Q: The target is a DUF11 domain-containing protein from Pseudomonadota: MLGKPTVLITVASIYAATPAFAQSPAIQLNSDVELAQEILTEEGAQTQFVEPAKVVPGDKLRFTISYRNVGSDLVEDFVVTNPMPSAVMLAAEGAAEHEVSVDGGDSWGALADMMVTDAVSGEPRAAIAADVTHVRWLLAKVQPGEFGQVQYFAIVR

The starting design is an antibody Fv: VH: EVQLVESGGGLVKPGGSLRLSCAASGFSFKHAYMNWVRQAPGKGLEWVGRIFNKFDDAPTDYAAPVKGRFTISRDDSKNTLYLQMNSLKSEDTAVYYCTTGDLDLGSGNAFHYWGQGTLVTVSS VL: QSVLTQPPSVSGAPGQRVTISCTGSSSNINDDNDVYWYQQLPGTAPKLIIYGDDKRLSGVPDRFSASKSGPSASLAITGLQAEDEADYYCQSYDVSDDAHVVFGTGTKVTVL

Folding the sequences together gives this model.
């Protein structure tokens, strides 16, 4: 029998993933993805976030996961976990706010502390952003009616 | 640069209606939870209500004194928040602010950004 | 509707310390609810200065500090300066009322 399941937060394509039984069903989660575009304004170039209609390698995406406690009880230690789509790699923005996994969600921490096995040489090497398989956030306390958002950025491969 | 600019305030008689607008720029409006806060002349701040983002299906919450008379709505294609005020009373006289939190702070309960306010006067 | 109680006014000479209390109930000020503080200079919109009970926003001088204990919160201003003369509001939300927002009654700080 499988062990305790991890809560999975998906962008678009993984809403059909196995429900998270280990955490409160009172936390409602929603996600969105945006394409970063440079626009020229009177103050100079600015980044604008638009609906991604078609994306190409090198495009930067912003993923937003919103949460809300729709229940009547305090929820503690809620973990927001998001698998990285294979078509993207994690960008550097927001790194201090989340943990990563490079091994399919088995272990977690800061990217700088992680190692992977090089697929060609078979030797250990330092993990890079392209090796990240998952990101997650810990929400220590979410009161009834409390809400907020977490974000990560990714680059299309 | 985040900007919130309220408009539509003015003089109205008791029982009348007025619609306020809040034009937003410099942040992702469609993800934002938006609020209205009012301040009667010489008085303190009073929360009027909020609207959640479209990904939560934009539900609304209202303070008791305005519930059933005021309606908050949003148009994400125009980055605009609205407050429809019906059945106005003299105690609704106030400067009305639109306000929102900072997405990077995680919690939606703070009011990090404020407009300049628009004055509504309800007087016969 | 709930309200957070603040003294109507406090005053101090330049360089002194003033404190502003903010008292609520267990449904709005408790270990789990964040308390926020706003400064409103005359003729302007409120400005958030403290979030998360005790964290200053970037650009807020370190002479502003805050704390929370039981159903009460406190804002302290040390080294009081003329530009600190303003109205100050605490804010939380009420968990017994769908996290509806609750403001304090407001405190006028006068610099003598």
């Amino acid at each position: 029998m499988l062990g305790k399941p991890t809560v999975l937060i998906t962008v678009a394509s993984i809403y059909a993933a196995t429900p998270a039984f280990a955490q409160s069903p009172a936390i409602q989660l929603n996600s969105d993805v945006e394409l970063a575009q440079e626009i020229l304004t009177e103050e100079g170039a600015q980044t604008q976030f638009v609906e991604p209609a078609k994306v190409v390698p090198g495009d930067k995406l912003r993923f937003t996961i919103s949460y809300r406690n729709v229940g009547s009880d305090l929820v503690e230690d809620f973990v927001v976990t998001n698998p990285m789509p294979s078509a993207v790699m994690l960008a550097a923005e927001g790194a201090a706010e989340h943990e990563v996994s490079v091994d399919g969600g088995d272990s977690w921490g800061a990217l700088a502390d992680m190692m992977v096995t090089d697929a060609v040489s078979g030797e250990p090497r330092a993990a890079i952003a392209a090796d990240v398989t998952h990101v997650r956030w810990l929400l220590a306390k979410v009161q009834p009616g409390e809400f907020g958002q977490v974000q990560y950025f990714a680059i299309v491969r | 640069e985040v900007q919130l600019v309220e408009s539509g305030g003015g003089l109205v008689k008791p029982g009348g209606s007025l619609r306020l607008s809040c034009a937003a720029s410099g942040f992702s409006f469609k993800h934002a939870y938006m609020n209205w806060v009012r301040q009667a002349p010489g008085k303190g701040l009073e929360w009027v209500g909020r609207i959640f983002n479209k990904f939560d299906d934009a539900p609304t919450d209202y303070a008791a004194p305005v519930k059933g008379r005021f309606t908050i709505s949003r148009d994400d294609s125009k980055n605009t928040l609205y407050l429809q005020m019906n059945s106005l009373k003299s105690e609704d006289t106030a400067v009305y602010y639109c306000t929102t939190g900072d997405l990077d702070l995680g919690s939606g309960n703070a009011f990090h950004y404020w407009g300049q306010g628009t004055l509504v006067t309800v007087s016969s | 509707q709930s309200v957070l109680t603040q003294p109507p006014s406090v005053s101090g000479a330049p360089g002194q310390r003033v404190t502003i209390s903010c008292t609520g109930s267990s449904s709005n000020i408790n270990d789990d609810n964040d308390v926020y503080w706003y400064q409103q200079l005359p003729g302007t919109a409120p400005k958030l200065i403290i979030y998360g009970d005790d964290k200053r926003l970037s650009g807020v001088p370190d002479r502003f500090s805050a704390s929370k204990s039981g159903p009460s919160a406190s804002l302290a201003i040390t080294g009081l300066q003329a530009e600190d003369e303003a109205d100050y509001y605490c804010q939380s939300y009420d968990v017994s009322d769908d996290a509806h927002v609750v403001f304090g009654t407001g405190t006028k700080v006068t610099v003598l």

How does it sit?

A: All structures and binding effects here are computed, not measured. With each chain numbered sequentially, heavy Tyr33, Arg50 and Phe52 gather around target Phe147, while heavy Lys30 forms salt bridges with target Asp32 and Glu51. The light chain meets the loop carrying target Lys141 and Gln143. This design is the first reference.

Q: What comes of mutating heavy phenylalanine 52 to valine, phenylalanine 55 to leucine and glycine 108 to glutamate?

A: The variant is a poorer predicted binder. Heavy Val52 loses the ring's packing against target Arg68 and Phe147. Heavy Glu108 touches that phenylalanine but lacks glycine's backbone hydrogen bond to it.

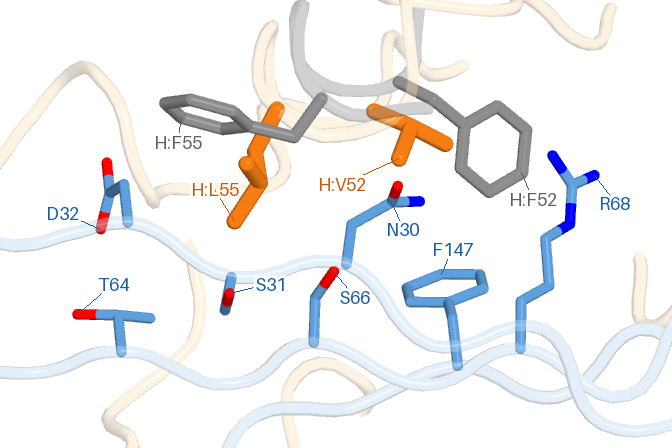
Heavy phenylalanine 52 to valine and phenylalanine 55 to leucine, old side chains gray and new orange, with target Asn30, Arg68 and Phe147 in blue. Throughout, dashed lines are the polar contacts of just the one model drawn; only those that persist from model to model count as bonds in the text.

Q: And heavy phenylalanine 52 to threonine, phenylalanine 55 to tyrosine and glycine 108 to glutamate?

A: The modelled interaction gets much weaker. No reliable pose emerges, so disruption of the same packing and backbone bond is only an inference.

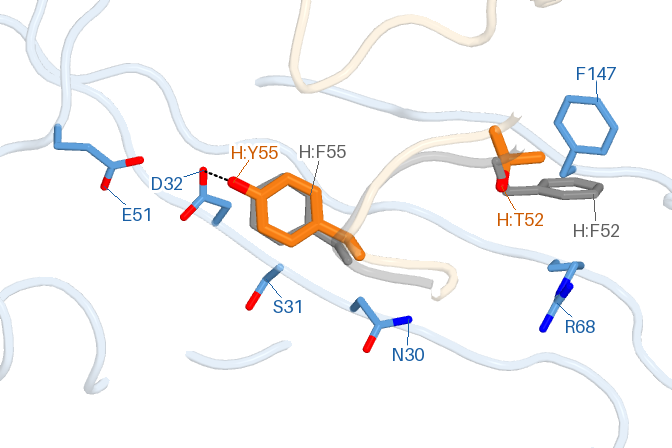
Heavy phenylalanine 52 to threonine and phenylalanine 55 to tyrosine, with target Asn30, Arg68 and Phe147.

Q: What about heavy tyrosine 33 to asparagine, asparagine 53 to glutamine and glycine 108 to valine?

A: These mutations are predicted to weaken binding. They remove a ring lying against target Phe147 and Gln149, and branched valine may restrict the backbone that glycine leaves flexible, but the new placement is uncertain.

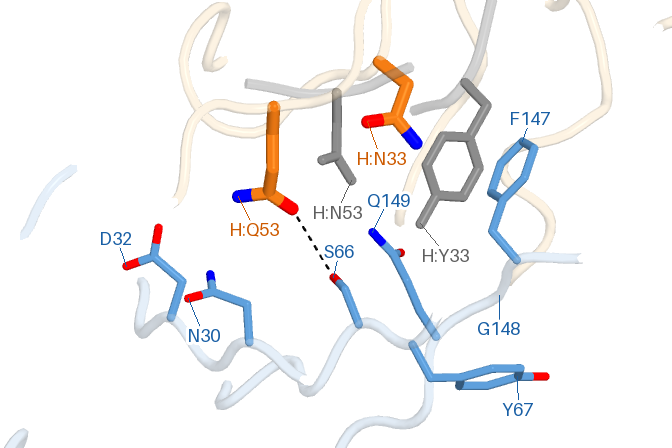
Heavy tyrosine 33 to asparagine and asparagine 53 to glutamine, with target Ser66, Phe147 and Gln149.

Q: Heavy histidine 31 to tyrosine, phenylalanine 52 to aspartate and leucine 103 to glycine?

A: That is inferior by the score, so the start remains the reference. There, heavy His31 hydrogen-bonds to target Asp32, while heavy Phe52 and Leu103 cover target Phe147 and Gln149. Stripping that cover may hurt, though the variant has no dependable pose.

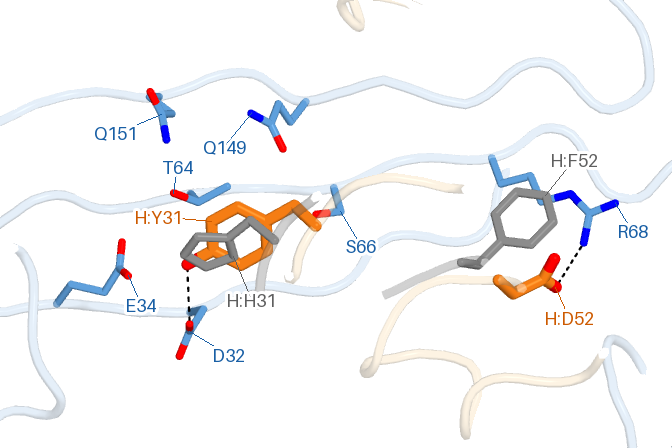
Heavy histidine 31 to tyrosine and phenylalanine 52 to aspartate, with target Asp32, Arg68 and Gln149.

Q: How does heavy phenylalanine 52 to glutamine fare with light lysine 55 to glutamate?

A: It is a better predicted binder and becomes the reference. Heavy Gln52 trades ring packing for a hydrogen bond to target Arg68, a natural partner for an amide oxygen. The pose shifts, bringing heavy Leu103 onto target Phe147. Light position 55 makes no lasting contact either way, but the two mutations' effects cannot be separated.

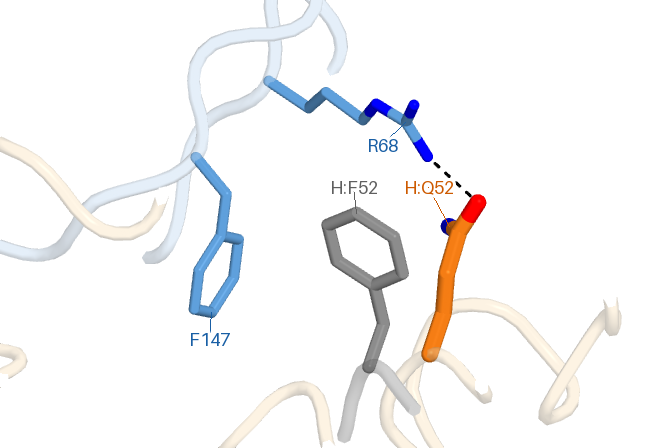
Heavy phenylalanine 52 to glutamine, with target Arg68 and Phe147.

Q: And heavy serine 107 to histidine alone?

A: It is predicted to strengthen binding and is carried forward. Serine grazes target Glu146 and Phe147, and histidine only brushes the latter, so the contacts do not explain the gain.

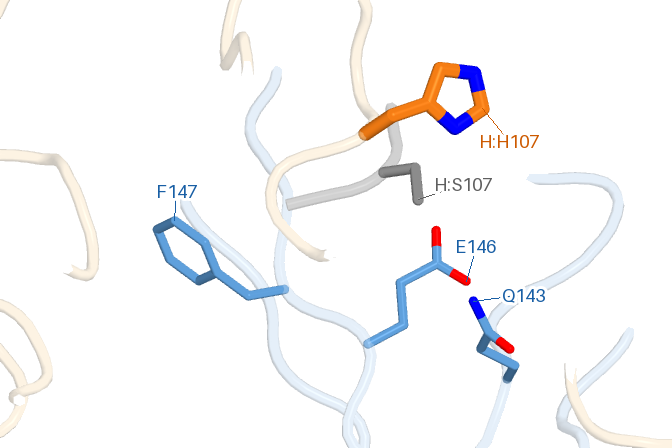
Heavy serine 107 to histidine, with target Gln143, Glu146 and Phe147.

Q: What of heavy phenylalanine 55 to tryptophan with light aspartate 98 to glutamate?

A: The variant is far inferior by the score. Tryptophan keeps the packing against target Asn30 and Asp32 and adds a hydrogen bond to the backbone of target Ser31. Light Glu98 loses only a glancing contact with target Arg68, leaving the drop unexplained.

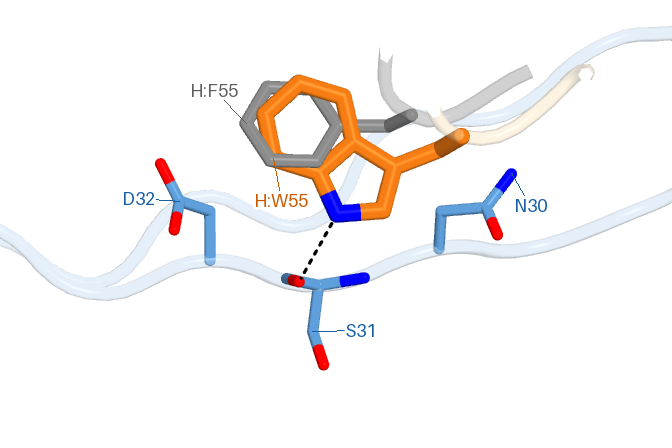
Heavy phenylalanine 55 to tryptophan, with target Asn30, Ser31 and Asp32.

Q: Heavy histidine 107 to glycine and asparagine 109 to histidine?

A: Predicted binding weakens sharply. Heavy Asn109 hydrogen-bonds to the backbone at target Gly145 and Phe147, whereas histidine bonds at target Glu146 instead. The small amide may fit this strand better, though glycine could also loosen the heavy loop.

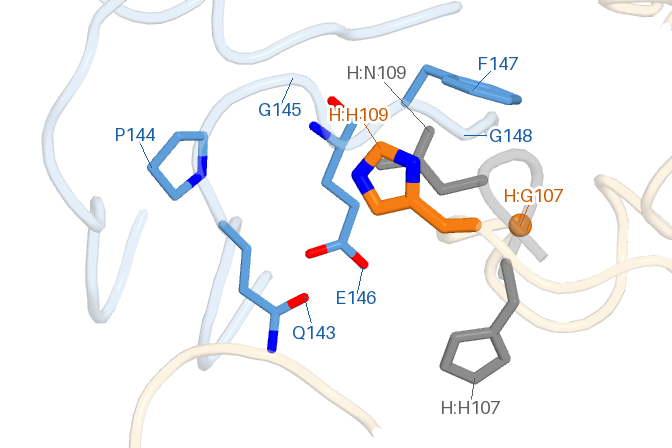
Heavy histidine 107 to glycine and asparagine 109 to histidine, with target Gly145, Glu146 and Phe147.

Q: What happens with heavy serine 28 to arginine, heavy tyrosine 33 to serine and light tyrosine 36 to histidine?

A: The modelled interaction gets stronger, and this becomes the reference. Where heavy Ser28 only skims target Arg62, the long, positive arginine forms salt bridges with target Asp32 and Glu34. Heavy Ser33 still touches target Phe147 but not Arg68, and light His36 loses tyrosine's hydrogen bond to target Gln143. The pose shifts: heavy His31 gains a hydrogen bond to target Ser66, while heavy Lys30 releases target Glu34 and Glu51. The new charge pairing plausibly helps, but no mutation earns sole credit.

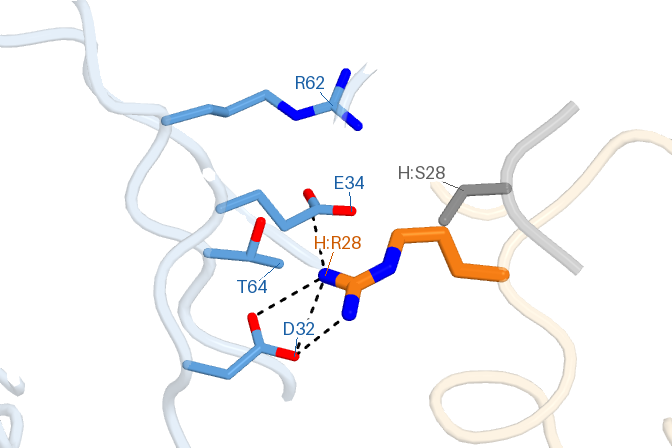
Heavy serine 28 to arginine, with target Asp32, Glu34 and Arg62.

Q: And heavy serine 33 to arginine with glycine 108 to aspartate?

A: This is a much poorer predicted binder, with no trustworthy pose. Arginine may crowd target Phe147 or repel target Arg68. Aspartate brings negative charge to where glycine's backbone bonds with target Glu146.

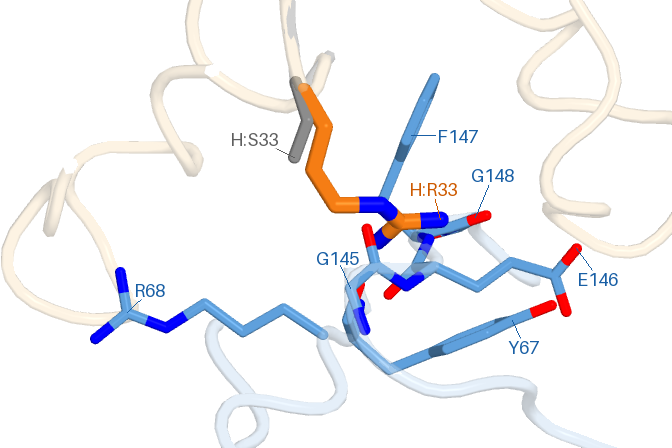
Heavy serine 33 to arginine, laid onto the reference pose, with target Arg68, Glu146 and Phe147.

Q: How about heavy aspartate 104 to tyrosine and light aspartate 34 to lysine?

A: Together they are predicted to weaken binding greatly, and the placement is unresolved. In the reference, heavy Asp104 hydrogen-bonds to target Gln149, and light Asp34 forms a salt bridge with target Lys141. Reversing that charge could turn attraction into repulsion.

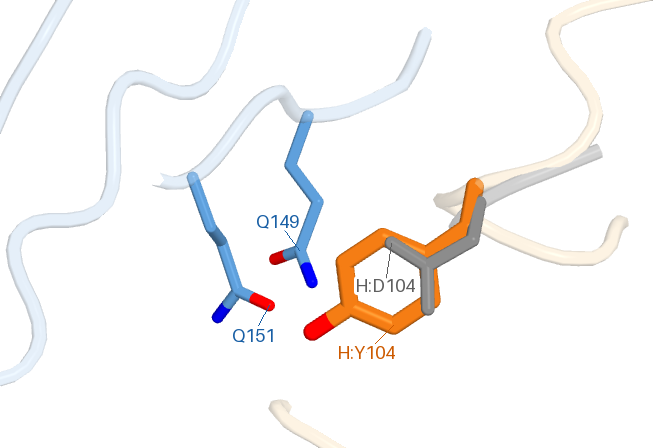
Heavy aspartate 104 to tyrosine, laid onto the reference pose, with target Gln149 and Gln151.

Q: Heavy asparagine 53 to aspartate by itself?

A: The modelled interaction gets far weaker. A salt bridge to target Arg68 replaces a backbone hydrogen bond to it, but heavy Gln52 loses its bond to the backbone of target Asn69, and heavy Phe55 leaves target Gln28. That rearrangement, or the cost of drawing a charge out of water, may outweigh the bridge.

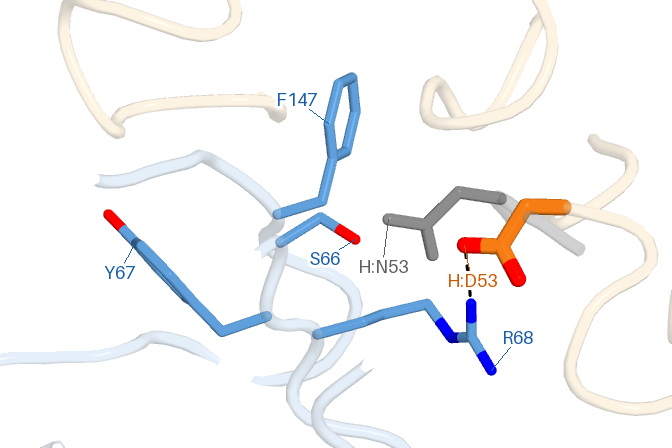
Heavy asparagine 53 to aspartate, with target Ser66, Tyr67 and Arg68.

Q: What about heavy lysine 30 to valine, heavy aspartate 104 to tyrosine and light alanine 99 to histidine?

A: By the score, it is greatly inferior. Valine cannot keep lysine's salt bridge to target Asp32, tyrosine replaces a partner of target Gln149, and histidine may be too bulky where alanine rests against target Ser72 and Pro144. Without a reliable pose, the cause stays open.

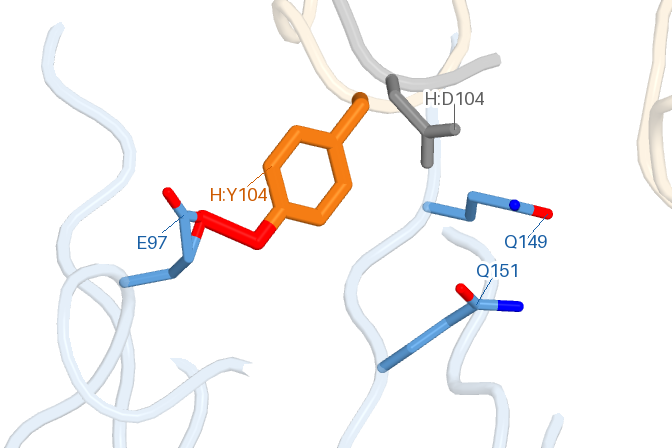
Heavy aspartate 104 to tyrosine, with target Glu97, Gln149 and Gln151.

Q: And heavy aspartate 104 to alanine, light aspartate 32 to threonine and light tyrosine 93 to phenylalanine?

A: The result is a far poorer predicted binder. Heavy Ala104 loses the hydrogen bond to target Gln149, and light Thr32 loses a backbone bond to target Lys141. Light Phe93 keeps its packing but lacks the hydroxyl to bond with target Gln143. These polar losses probably add up.

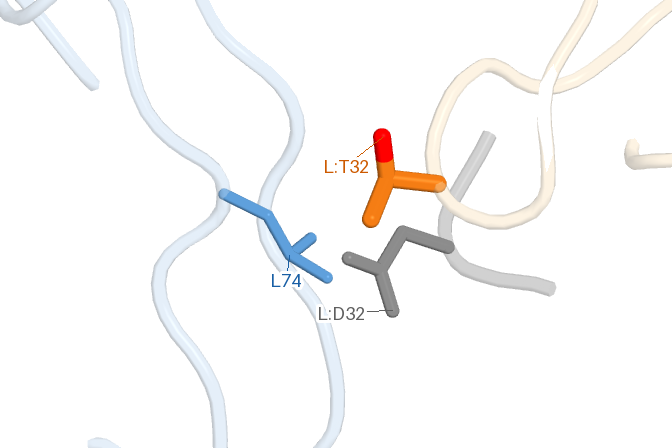
Light aspartate 32 to threonine, with target Leu74.

Q: Which design is best overall?

A: The one with heavy Arg28, Ser33, Gln52 and His107, and light His36 and Glu55. It is a far better predicted binder than the start, with a confidently modelled interface.

Its sequence is: VH: EVQLVESGGGLVKPGGSLRLSCAASGFRFKHASMNWVRQAPGKGLEWVGRIQNKFDDAPTDYAAPVKGRFTISRDDSKNTLYLQMNSLKSEDTAVYYCTTGDLDLGHGNAFHYWGQGTLVTVSS VL: QSVLTQPPSVSGAPGQRVTISCTGSSSNINDDNDVHWYQQLPGTAPKLIIYGDDERLSGVPDRFSASKSGPSASLAITGLQAEDEADYYCQSYDVSDDAHVVFGTGTKVTVL

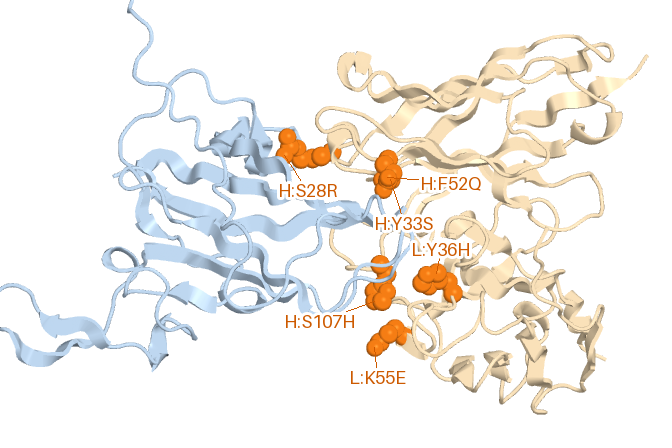
The final complex, target pale blue and antibody pale orange, with side chains that differ from the start as orange spheres.

Q: What does this target want from a binder?

A: The predictions favor positive side chains at heavy 28 and 30 facing the acidic patch of target Asp32 and Glu34, and neutral amides at heavy 52 and 53 beside target Arg68 and Asn69. Heavy Ala32, Ser33 and Leu103 cover target Phe147, and histidine is preferred to serine at heavy 107 for unclear reasons.

They also favor keeping the ring of heavy Phe55, flexible heavy Gly108, and the polar contacts of heavy Asp104 and Asn109 and light Asp32, Asp34 and Tyr93 along target Lys141 to Gln149. Most of these preferences are inferred from combined mutations. The clearest thing to avoid is aspartate at heavy 53, where predicted binding falls steeply despite a new salt bridge.